How does an antibody grip a helical surface where aromatic rings sit among acidic side chains? Rings offer surface to bury, but a buried carboxylate gives up its water and needs a polar partner in return. That was the problem posed by our target, a DUF5071 domain-containing protein from Bacillales.

The target sequence: MIKKMDRAQVLPLLPSLLEWIQDMNWPVARGVLELLLTFPEEIVPHVQNVLTLSDDDSWKYFILNHLVNYLPLESRMQFKEYLTRVAEAPTESELYEELNEIAKEILDTI

The starting antibody Fv: VH: QVQLQQPGSELVRPGASVKLSCKASGYSLKNRFIHWVKQRPGQGLEWIGNIFTSDGDTNYNEKFKRKATLTVDTSSNTAYMELSSLTSEDSAVYFCTVDLRPYWGQGTSVTVSS VL: DVVMTQTPLSLPVSLGDQASISCRSSQSLESPIGPIQLHWYLQKPGQSPKLLIYKVSNRYSGVPDRFSGSGSGTDFTLKISRVEAEDLGVYFCSQTLWDSATFGGGTKLEIK

Predicted starting complex, target first:
Amino acid sequence: MIKKMDRAQVLPLLPSLLEWIQDMNWPVARGVLELLLTFPEEIVPHVQNVLTLSDDDSWKYFILNHLVNYLPLESRMQFKEYLTRVAEAPTESELYEELNEIAKEILDTI
Amino acid sequence: QVQLQQPGSELVRPGASVKLSCKASGYSLKNRFIHWVKQRPGQGLEWIGNIFTSDGDTNYNEKFKRKATLTVDTSSNTAYMELSSLTSEDSAVYFCTVDLRPYWGQGTSVTVSS
Amino acid sequence: DVVMTQTPLSLPVSLGDQASISCRSSQSLESPIGPIQLHWYLQKPGQSPKLLIYKVSNRYSGVPDRFSGSGSGTDFTLKISRVEAEDLGVYFCSQTLWDSATFGGGTKLEIK
């Protein structure tokens, strides 16, 4: 449990925490997501790296639906280019994982 | 095309159990919540609970904790809800849905009858 | 737990009328976690619920522009500017948060 760490201790852990969620059960993952949402600007480049570098579209769905979808407007806007591409020109795998649909939902709130 | 396939109906005896299925086709269930919703004839929608497909973690409406058991079989892309100790109050349509989004199954009508 | 209260329970209309349905939550749905997760569904007899409006005001794909949603805090509204026969049925609001959901009691839109 990391709820007692201050921001300076958590900040360097952001990319690791984001990576570790993949292997967490939901109650632990929920707690980490809540923590990540308190770093709404700082988490953006790490999420962008997942979206561009990962080939796991099921994981990208999770990140879009449970993290990006809950970020404040200013942070969500930084994904506009990615979300637009997925919504308008999805790959076959992205269609199967419905990334185009979650992308449209997020775009509608920007 | 995306479908959540549920059996149309189940006729069961009081006191028995029934296991309802919800099979996804044309759509990934990985890293999703599968929700189950009850609707008695002429009544509104009641959220029963959900299951996270990656680890099988469940969350239940308190009313249903002793009634429903949710499971998922990732190899068959199928979620299940078992209802136990059936009474006439369990006669209802039971829907599954992924993340409470546009994809809902057509529902299974469960009739509890002697 | 959040309680969702819909009014009216029944809304008789003539075709072409404007209709307005209210949904009120027992506590504010405003959240530091981003957009308000308040949604509207239409259920026709013998069918599953169909998503109409998500996140307060966004029409789902294929939903006609005569449907609109609005609201904030605890008070939310679905409006239909010109009711058509295909709009008849029961409307539900819902709120969601990651791993839980609640539904309003429903509003039956029916012919006078």

All structures and outcomes here came from computation, not experiment. Binder residues carry H: or L: for heavy or light chain, target residues have no prefix, and numbering runs sequentially along each chain. Each mutant was built on and compared with the best design so far, which I'll call the reference.

We began with H:Y27M, H:R32F and H:R101N, after which the binder was predicted to hold the target far more loosely. H:Tyr27 had rested against Glu98, H:Arg32 had formed a salt bridge with Glu97, and H:Arg101 another with Glu105. The mutant gave no reliable complex to inspect. Removing two positive charges opposite glutamates was a plausible cause, though the three substitutions could not be separated.

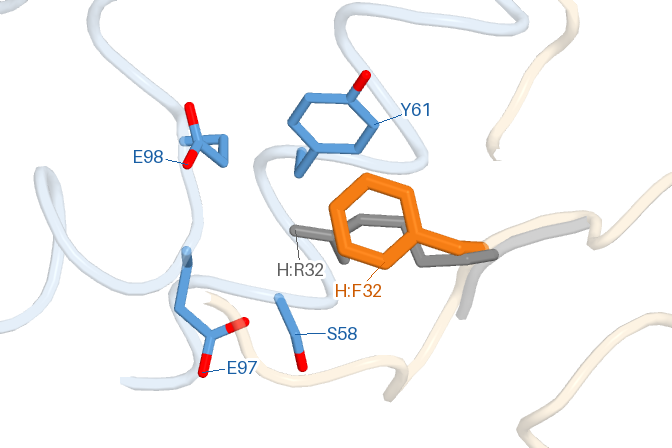
H:R32F beside Tyr61, Glu97 and Glu98, with the old side chain gray, the new one orange and the target's residues blue. Only one of the repeated predictions is pictured each time, with dashes for its possible hydrogen bonds; a bond that most other predictions lack is treated as absent in the text.

The H:N31D mutant was a far weaker binder in the model. H:Asn31, in CDR-H1, had hydrogen-bonded to Ser58, including its backbone, and touched Phe62. No dependable structure emerged, but aspartate has nearly the shape of asparagine, so I would suspect the added charge or the lost hydrogen-bond donor.

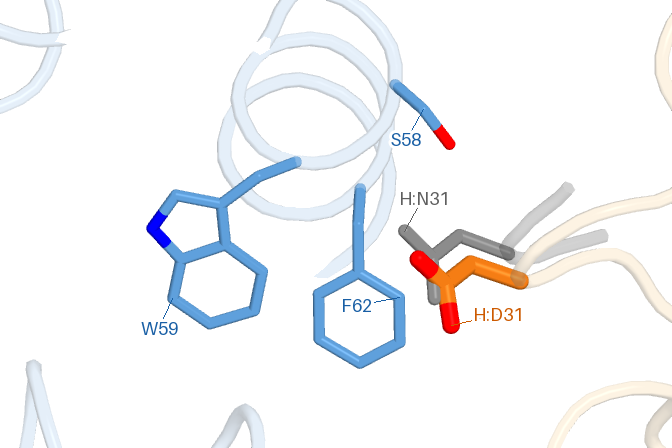
H:N31D with Ser58, Trp59 and Phe62.

Combining H:F33Y, H:Y103F and L:Y54R brought a large loss in predicted affinity. H:Phe33 had lain against Trp26 and His66, while H:Tyr103 had hydrogen-bonded to Glu98 and L:Tyr54 to Asp108. The mutant could not be placed with confidence, leaving open whether the added hydroxyl, the deleted hydroxyl or the arginine was responsible.

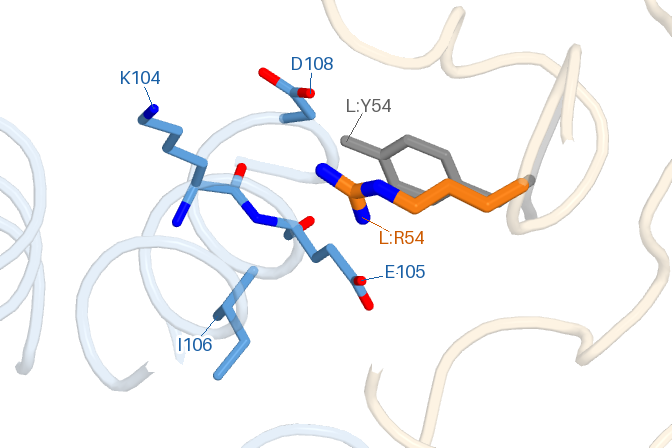
L:Y54R near Glu105 and Asp108, with the mutant laid onto the earlier design's pose.

With H:S28A and L:G34A, the modelled grip was looser than that of the reference. H:Ser28 had hydrogen-bonded to Glu97 and, backbone to backbone, to Tyr96, whereas alanine merely touched Tyr96. L:Ala34 likewise touched Tyr70 without the backbone hydrogen bond that glycine had made. H:Lys30 found a salt bridge with Asp56, but that apparently did not repay the lost bonds.

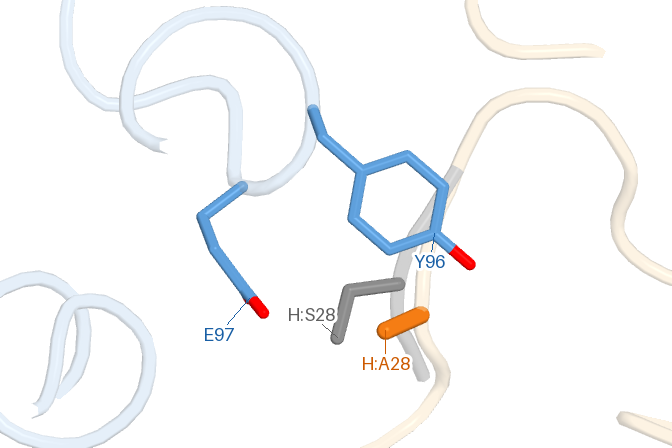
H:S28A with Tyr96 and Glu97.

The mutant carrying H:N31Y and H:F52Y was predicted to be a stronger binder, and it became the reference. H:Tyr31 gave up the asparagine's hydrogen bonds and laid its ring against Ser58, Trp59 and Phe62. In CDR-H2, H:Tyr52 kept the phenylalanine's contacts with Trp26 and Phe62. Broader coverage of this aromatic patch could explain the gain, although the two substitutions had to share the credit.

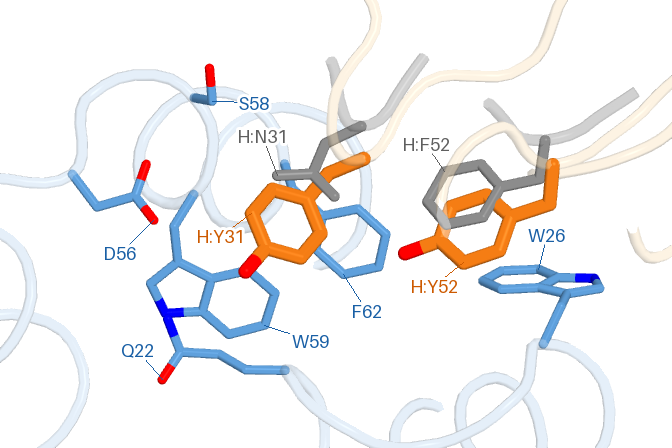
H:N31Y and H:F52Y with Trp26, Ser58, Trp59 and Phe62.

H:R32N with L:W98Y lowered the predicted affinity. Asparagine lost the arginine's salt bridge with Glu97 and only grazed Tyr61. In CDR-L3, L:Trp98 had reached Trp26, Arg30, Leu33, Glu34, Leu37, His66 and Tyr70. Tyrosine kept Trp26, His66 and Tyr70 but let go of the rest, and neighbouring L:Asp99 lost Trp26. Both replacements were probably too small for their sites.

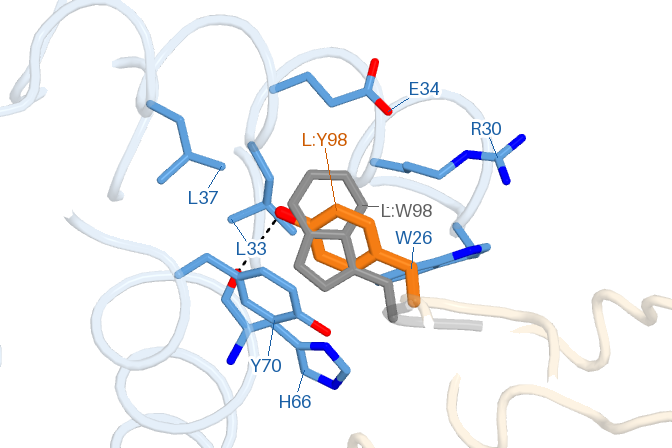
L:W98Y among Trp26, Arg30, Leu33, Glu34, Leu37, His66 and Tyr70.

After the framework substitution L:Y54N, the binder was predicted to hold on more tightly, and we carried it forward. Tyrosine had touched Glu105 and Asp108 and hydrogen-bonded to the latter, while asparagine touched only Glu105. So the contacts did not explain the gain. Perhaps a small amide left these acids better hydrated than a bulky ring did.

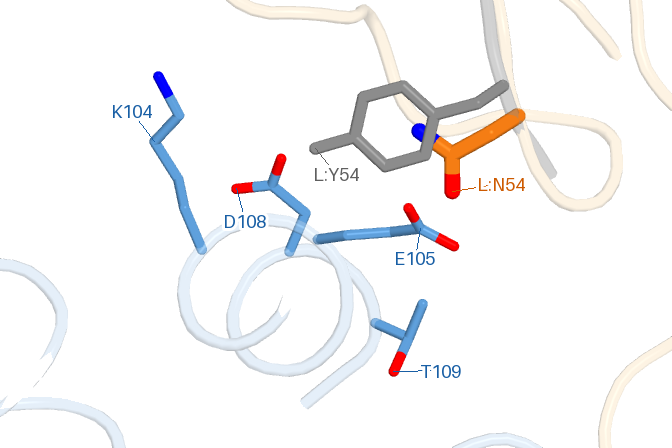
L:Y54N with Lys104, Glu105, Asp108 and Thr109.

Set against this new reference, the H:R32F and L:L97N mutant was a much weaker binder by prediction. Phenylalanine still met Tyr61 but could offer Glu97 neither a salt bridge nor a backbone hydrogen bond, and H:Asp99 lost its own bond to Tyr61. L:97 stayed on the fringe, brushing Tyr70 before and after. I would therefore suspect the missing arginine, though it was never replaced alone.

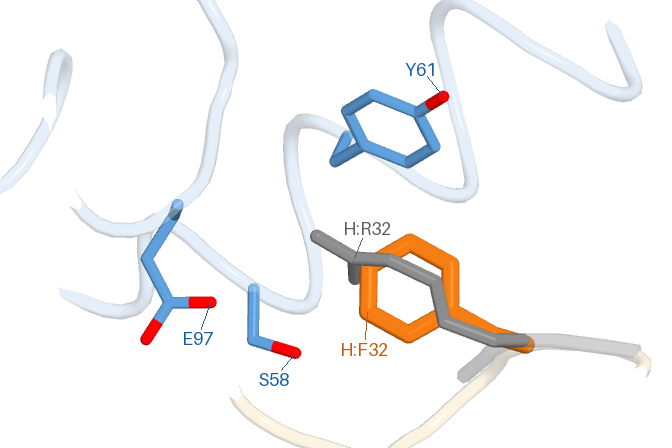
H:R32F with Ser58, Tyr61 and Glu97.

For H:D99G, L:Q37L and L:W98Y together, computed affinity fell sharply. H:Asp99 had hydrogen-bonded to Tyr61, L:Gln37 had leaned on Tyr70, and L:Trp98 had filled its broad site. No trustworthy complex was obtained. The smaller ring at L:98 may again have contributed, but so might the lost carboxylate or amide.

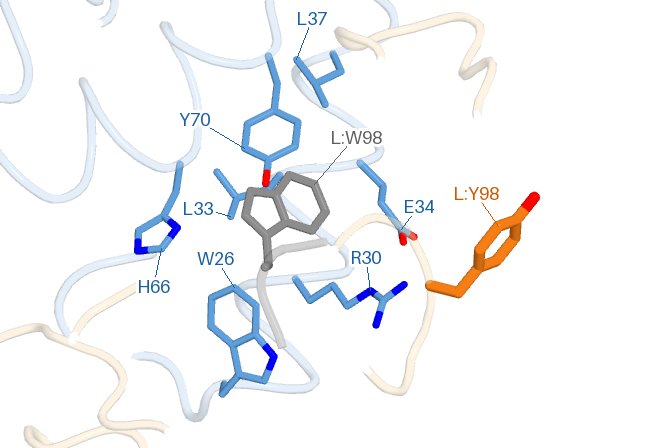
L:W98Y near Trp26, Leu37, His66 and Tyr70, with the mutant laid onto the earlier design's pose.

With H:Y31R and L:P35W, the expected hold on the target was far looser. Notice that arginine looked respectable: it bridged to Asp56, hydrogen-bonded to Ser58 and still touched Trp59 and Phe62. Meanwhile L:Trp35 kept the proline's contact with Tyr70 but lost Arg76, and L:Ile33 left Pro72. Replacing the proline may have unsettled CDR-L1, or arginine may have suited the aromatic patch less well than tyrosine.

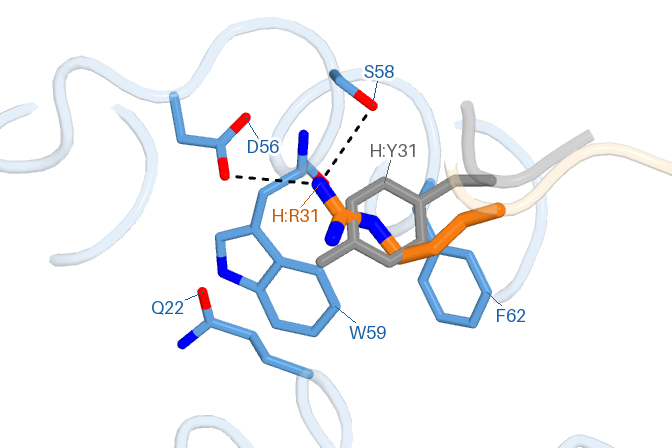
H:Y31R with Asp56, Ser58, Trp59 and Phe62.

The H:Y31N and H:Y52F mutant, which restored both original residues, was a weaker binder in the model. Asparagine regained a hydrogen bond to Ser58 but lost Trp59, while phenylalanine touched the same residues as tyrosine. This supported the tyrosine pair in a second background, now with L:Asn54 present.

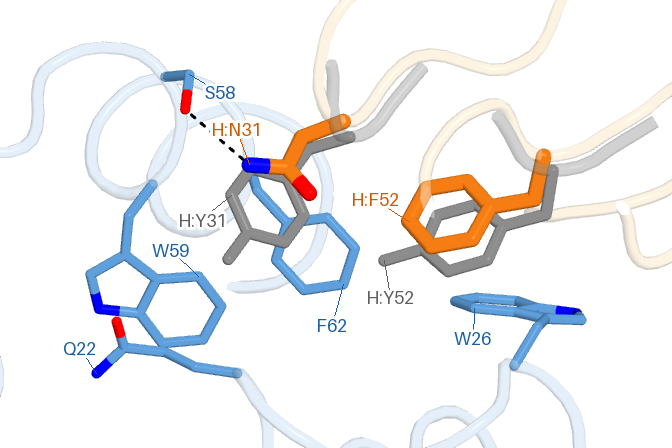
H:Y31N and H:Y52F with Trp26, Ser58, Trp59 and Phe62.

H:R101K, L:I33L and L:S61T gave a gain in predicted affinity, and all three entered the reference. In CDR-H3, lysine dropped the arginine's hydrogen bond to Asn65 but kept the salt bridge with Glu105 and nestled against it. L:Leu33 retained Leu37 and exchanged Pro72 for Thr38. In CDR-L2, where serine had made no lasting contact, L:Thr61 hydrogen-bonded to Asp108 through both backbone and side chain. Those new bonds were an attractive explanation, but no mutant isolated them.

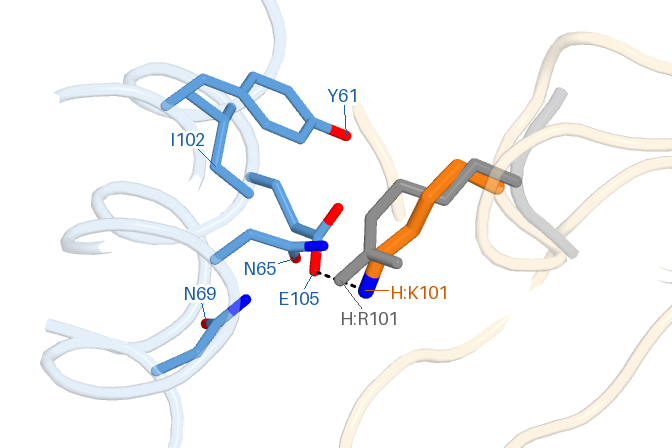
H:R101K with Tyr61, Asn65, Asn69 and Glu105.

After H:D55A alone, the binder was predicted to hold on more loosely. Alanine still touched Asn25 but could not make the aspartate's hydrogen bond to the Trp26 backbone. H:Asp57 took up a bond to that backbone, while several contacts elsewhere slipped, including that of L:Lys55 against Asn69. I inferred that the original aspartate helped to seat CDR-H2 and was not easily covered for.

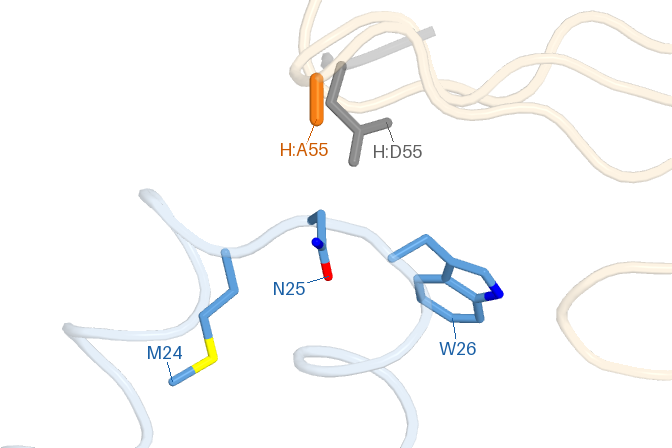
H:D55A with Met24, Asn25 and Trp26.

The L:Y60K mutant was computed to bind about as well as the reference, which stayed unchanged. Tyrosine had only skimmed Glu101, Glu105 and Asp108, and lysine only skimmed Asp108. A positive charge near these acids evidently added little when it formed no salt bridge.

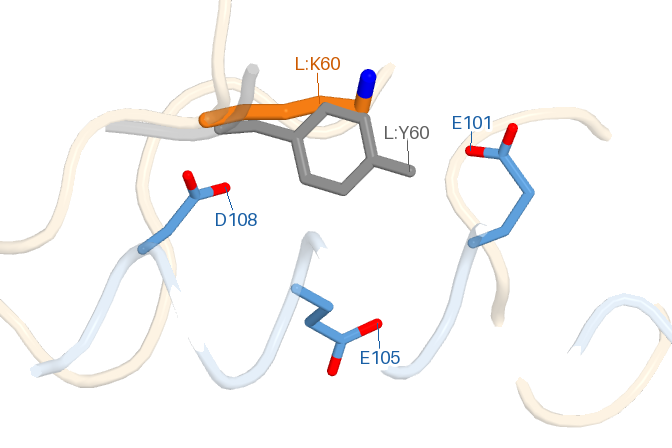
L:Y60K with Glu101, Glu105 and Asp108.

Pairing H:G26A with H:P102A cost predicted affinity. H:Ala26 pressed against Tyr96, which glycine had scarcely reached, and H:Ala102 brushed Glu98, where proline had made no stable contact. But the antibody settled differently: H:Val2 and H:Tyr27 moved from Glu98 to Tyr96, and H:Phe33 left His66. Glycine and proline both shape backbones, so altered loop geometry was a reasonable suspect.

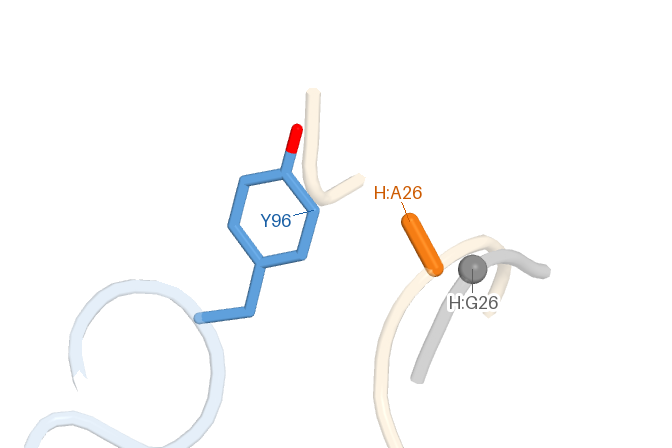
H:G26A beside Tyr96, with the old binder laid onto the new pose.

With H:G26A, H:D55A and L:Y60K combined, the modelled hold was looser. Lysine now did form a salt bridge, with Glu101. However, H:Ala55 again lacked the bond to the Trp26 backbone, H:Ala26 made no persistent contact, and the antibody moved, drawing H:Val2 and H:Tyr27 off Glu98. The new ion pair seemingly could not offset those changes.

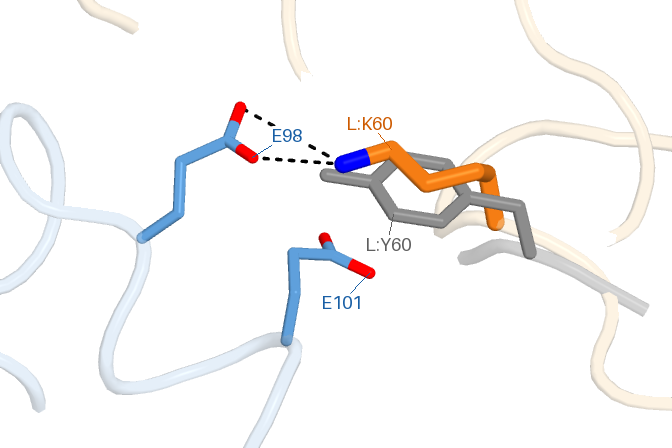
L:Y60K with Glu98 and Glu101, with the old binder laid onto the new pose.

The H:Y52F and H:D57E mutant was predicted to be a weaker binder. Phenylalanine still met Trp26 and Phe62, and glutamate, like aspartate, met Trp26 and Pro27. The only contact lost was distant, the backbone hydrogen bond from L:Thr61 to Asp108, so the local contacts offered no explanation. Either the missing hydroxyl or the longer acid could have mattered.

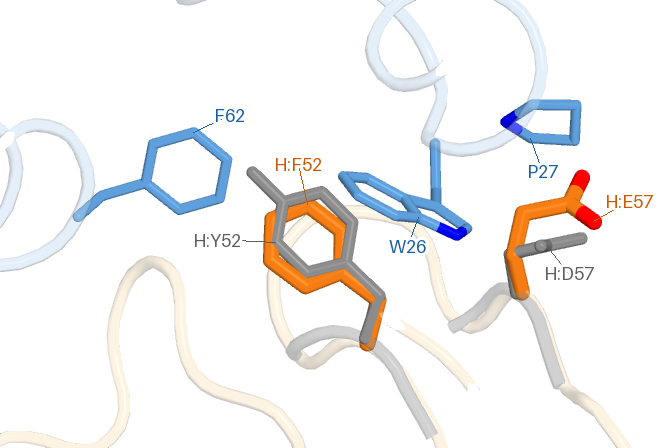
H:D57E and H:Y52F with Trp26, Pro27 and Phe62.

The best design overall thus carried H:N31Y, H:F52Y, H:R101K, L:I33L, L:Y54N and L:S61T. Its interface was modelled with confidence, and its predicted binding was far stronger than at the start.

The final sequence: VH: QVQLQQPGSELVRPGASVKLSCKASGYSLKYRFIHWVKQRPGQGLEWIGNIYTSDGDTNYNEKFKRKATLTVDTSSNTAYMELSSLTSEDSAVYFCTVDLKPYWGQGTSVTVSS VL: DVVMTQTPLSLPVSLGDQASISCRSSQSLESPLGPIQLHWYLQKPGQSPKLLINKVSNRYTGVPDRFSGSGSGTDFTLKISRVEAEDLGVYFCSQTLWDSATFGGGTKLEIK

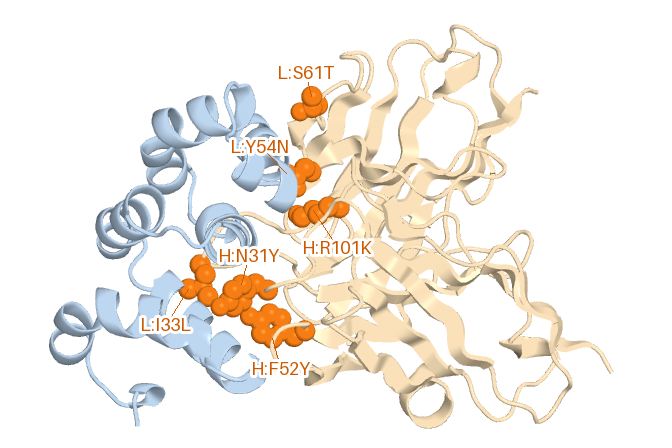
The final complex, with the target pale blue, the binder pale orange and the side chains that differ from the start as orange spheres.

So what did this target want? On its aromatic side, the predictions favored rings: tyrosines at H:31 and H:52 covering Trp59, Phe62 and Trp26, and tryptophan at L:98 spanning from Trp26 to Tyr70. The best design also kept H:Phe33 against Trp26 and His66, and L:Asp99 paired with Arg30. On the acidic side, they favored positive charges that reached a partner, arginine at H:32 for Glu97 and lysine at H:101 for Glu105. Small polar residues completed the interface, with aspartate at H:55 for the Trp26 backbone, serine at H:28 for Glu97, asparagine at L:54 beside Glu105 and threonine at L:61 for Asp108.

The clearest things to avoid, each tested alone, were aspartate at H:31 and alanine at H:55. Combined substitutions also argued, less directly, against neutralizing H:32, shrinking L:98, or replacing the loop glycines and prolines at H:26, H:102, L:34 and L:35. And an extra salt bridge was never a guarantee: the predictions favored keeping the existing contacts well seated over collecting new ion pairs.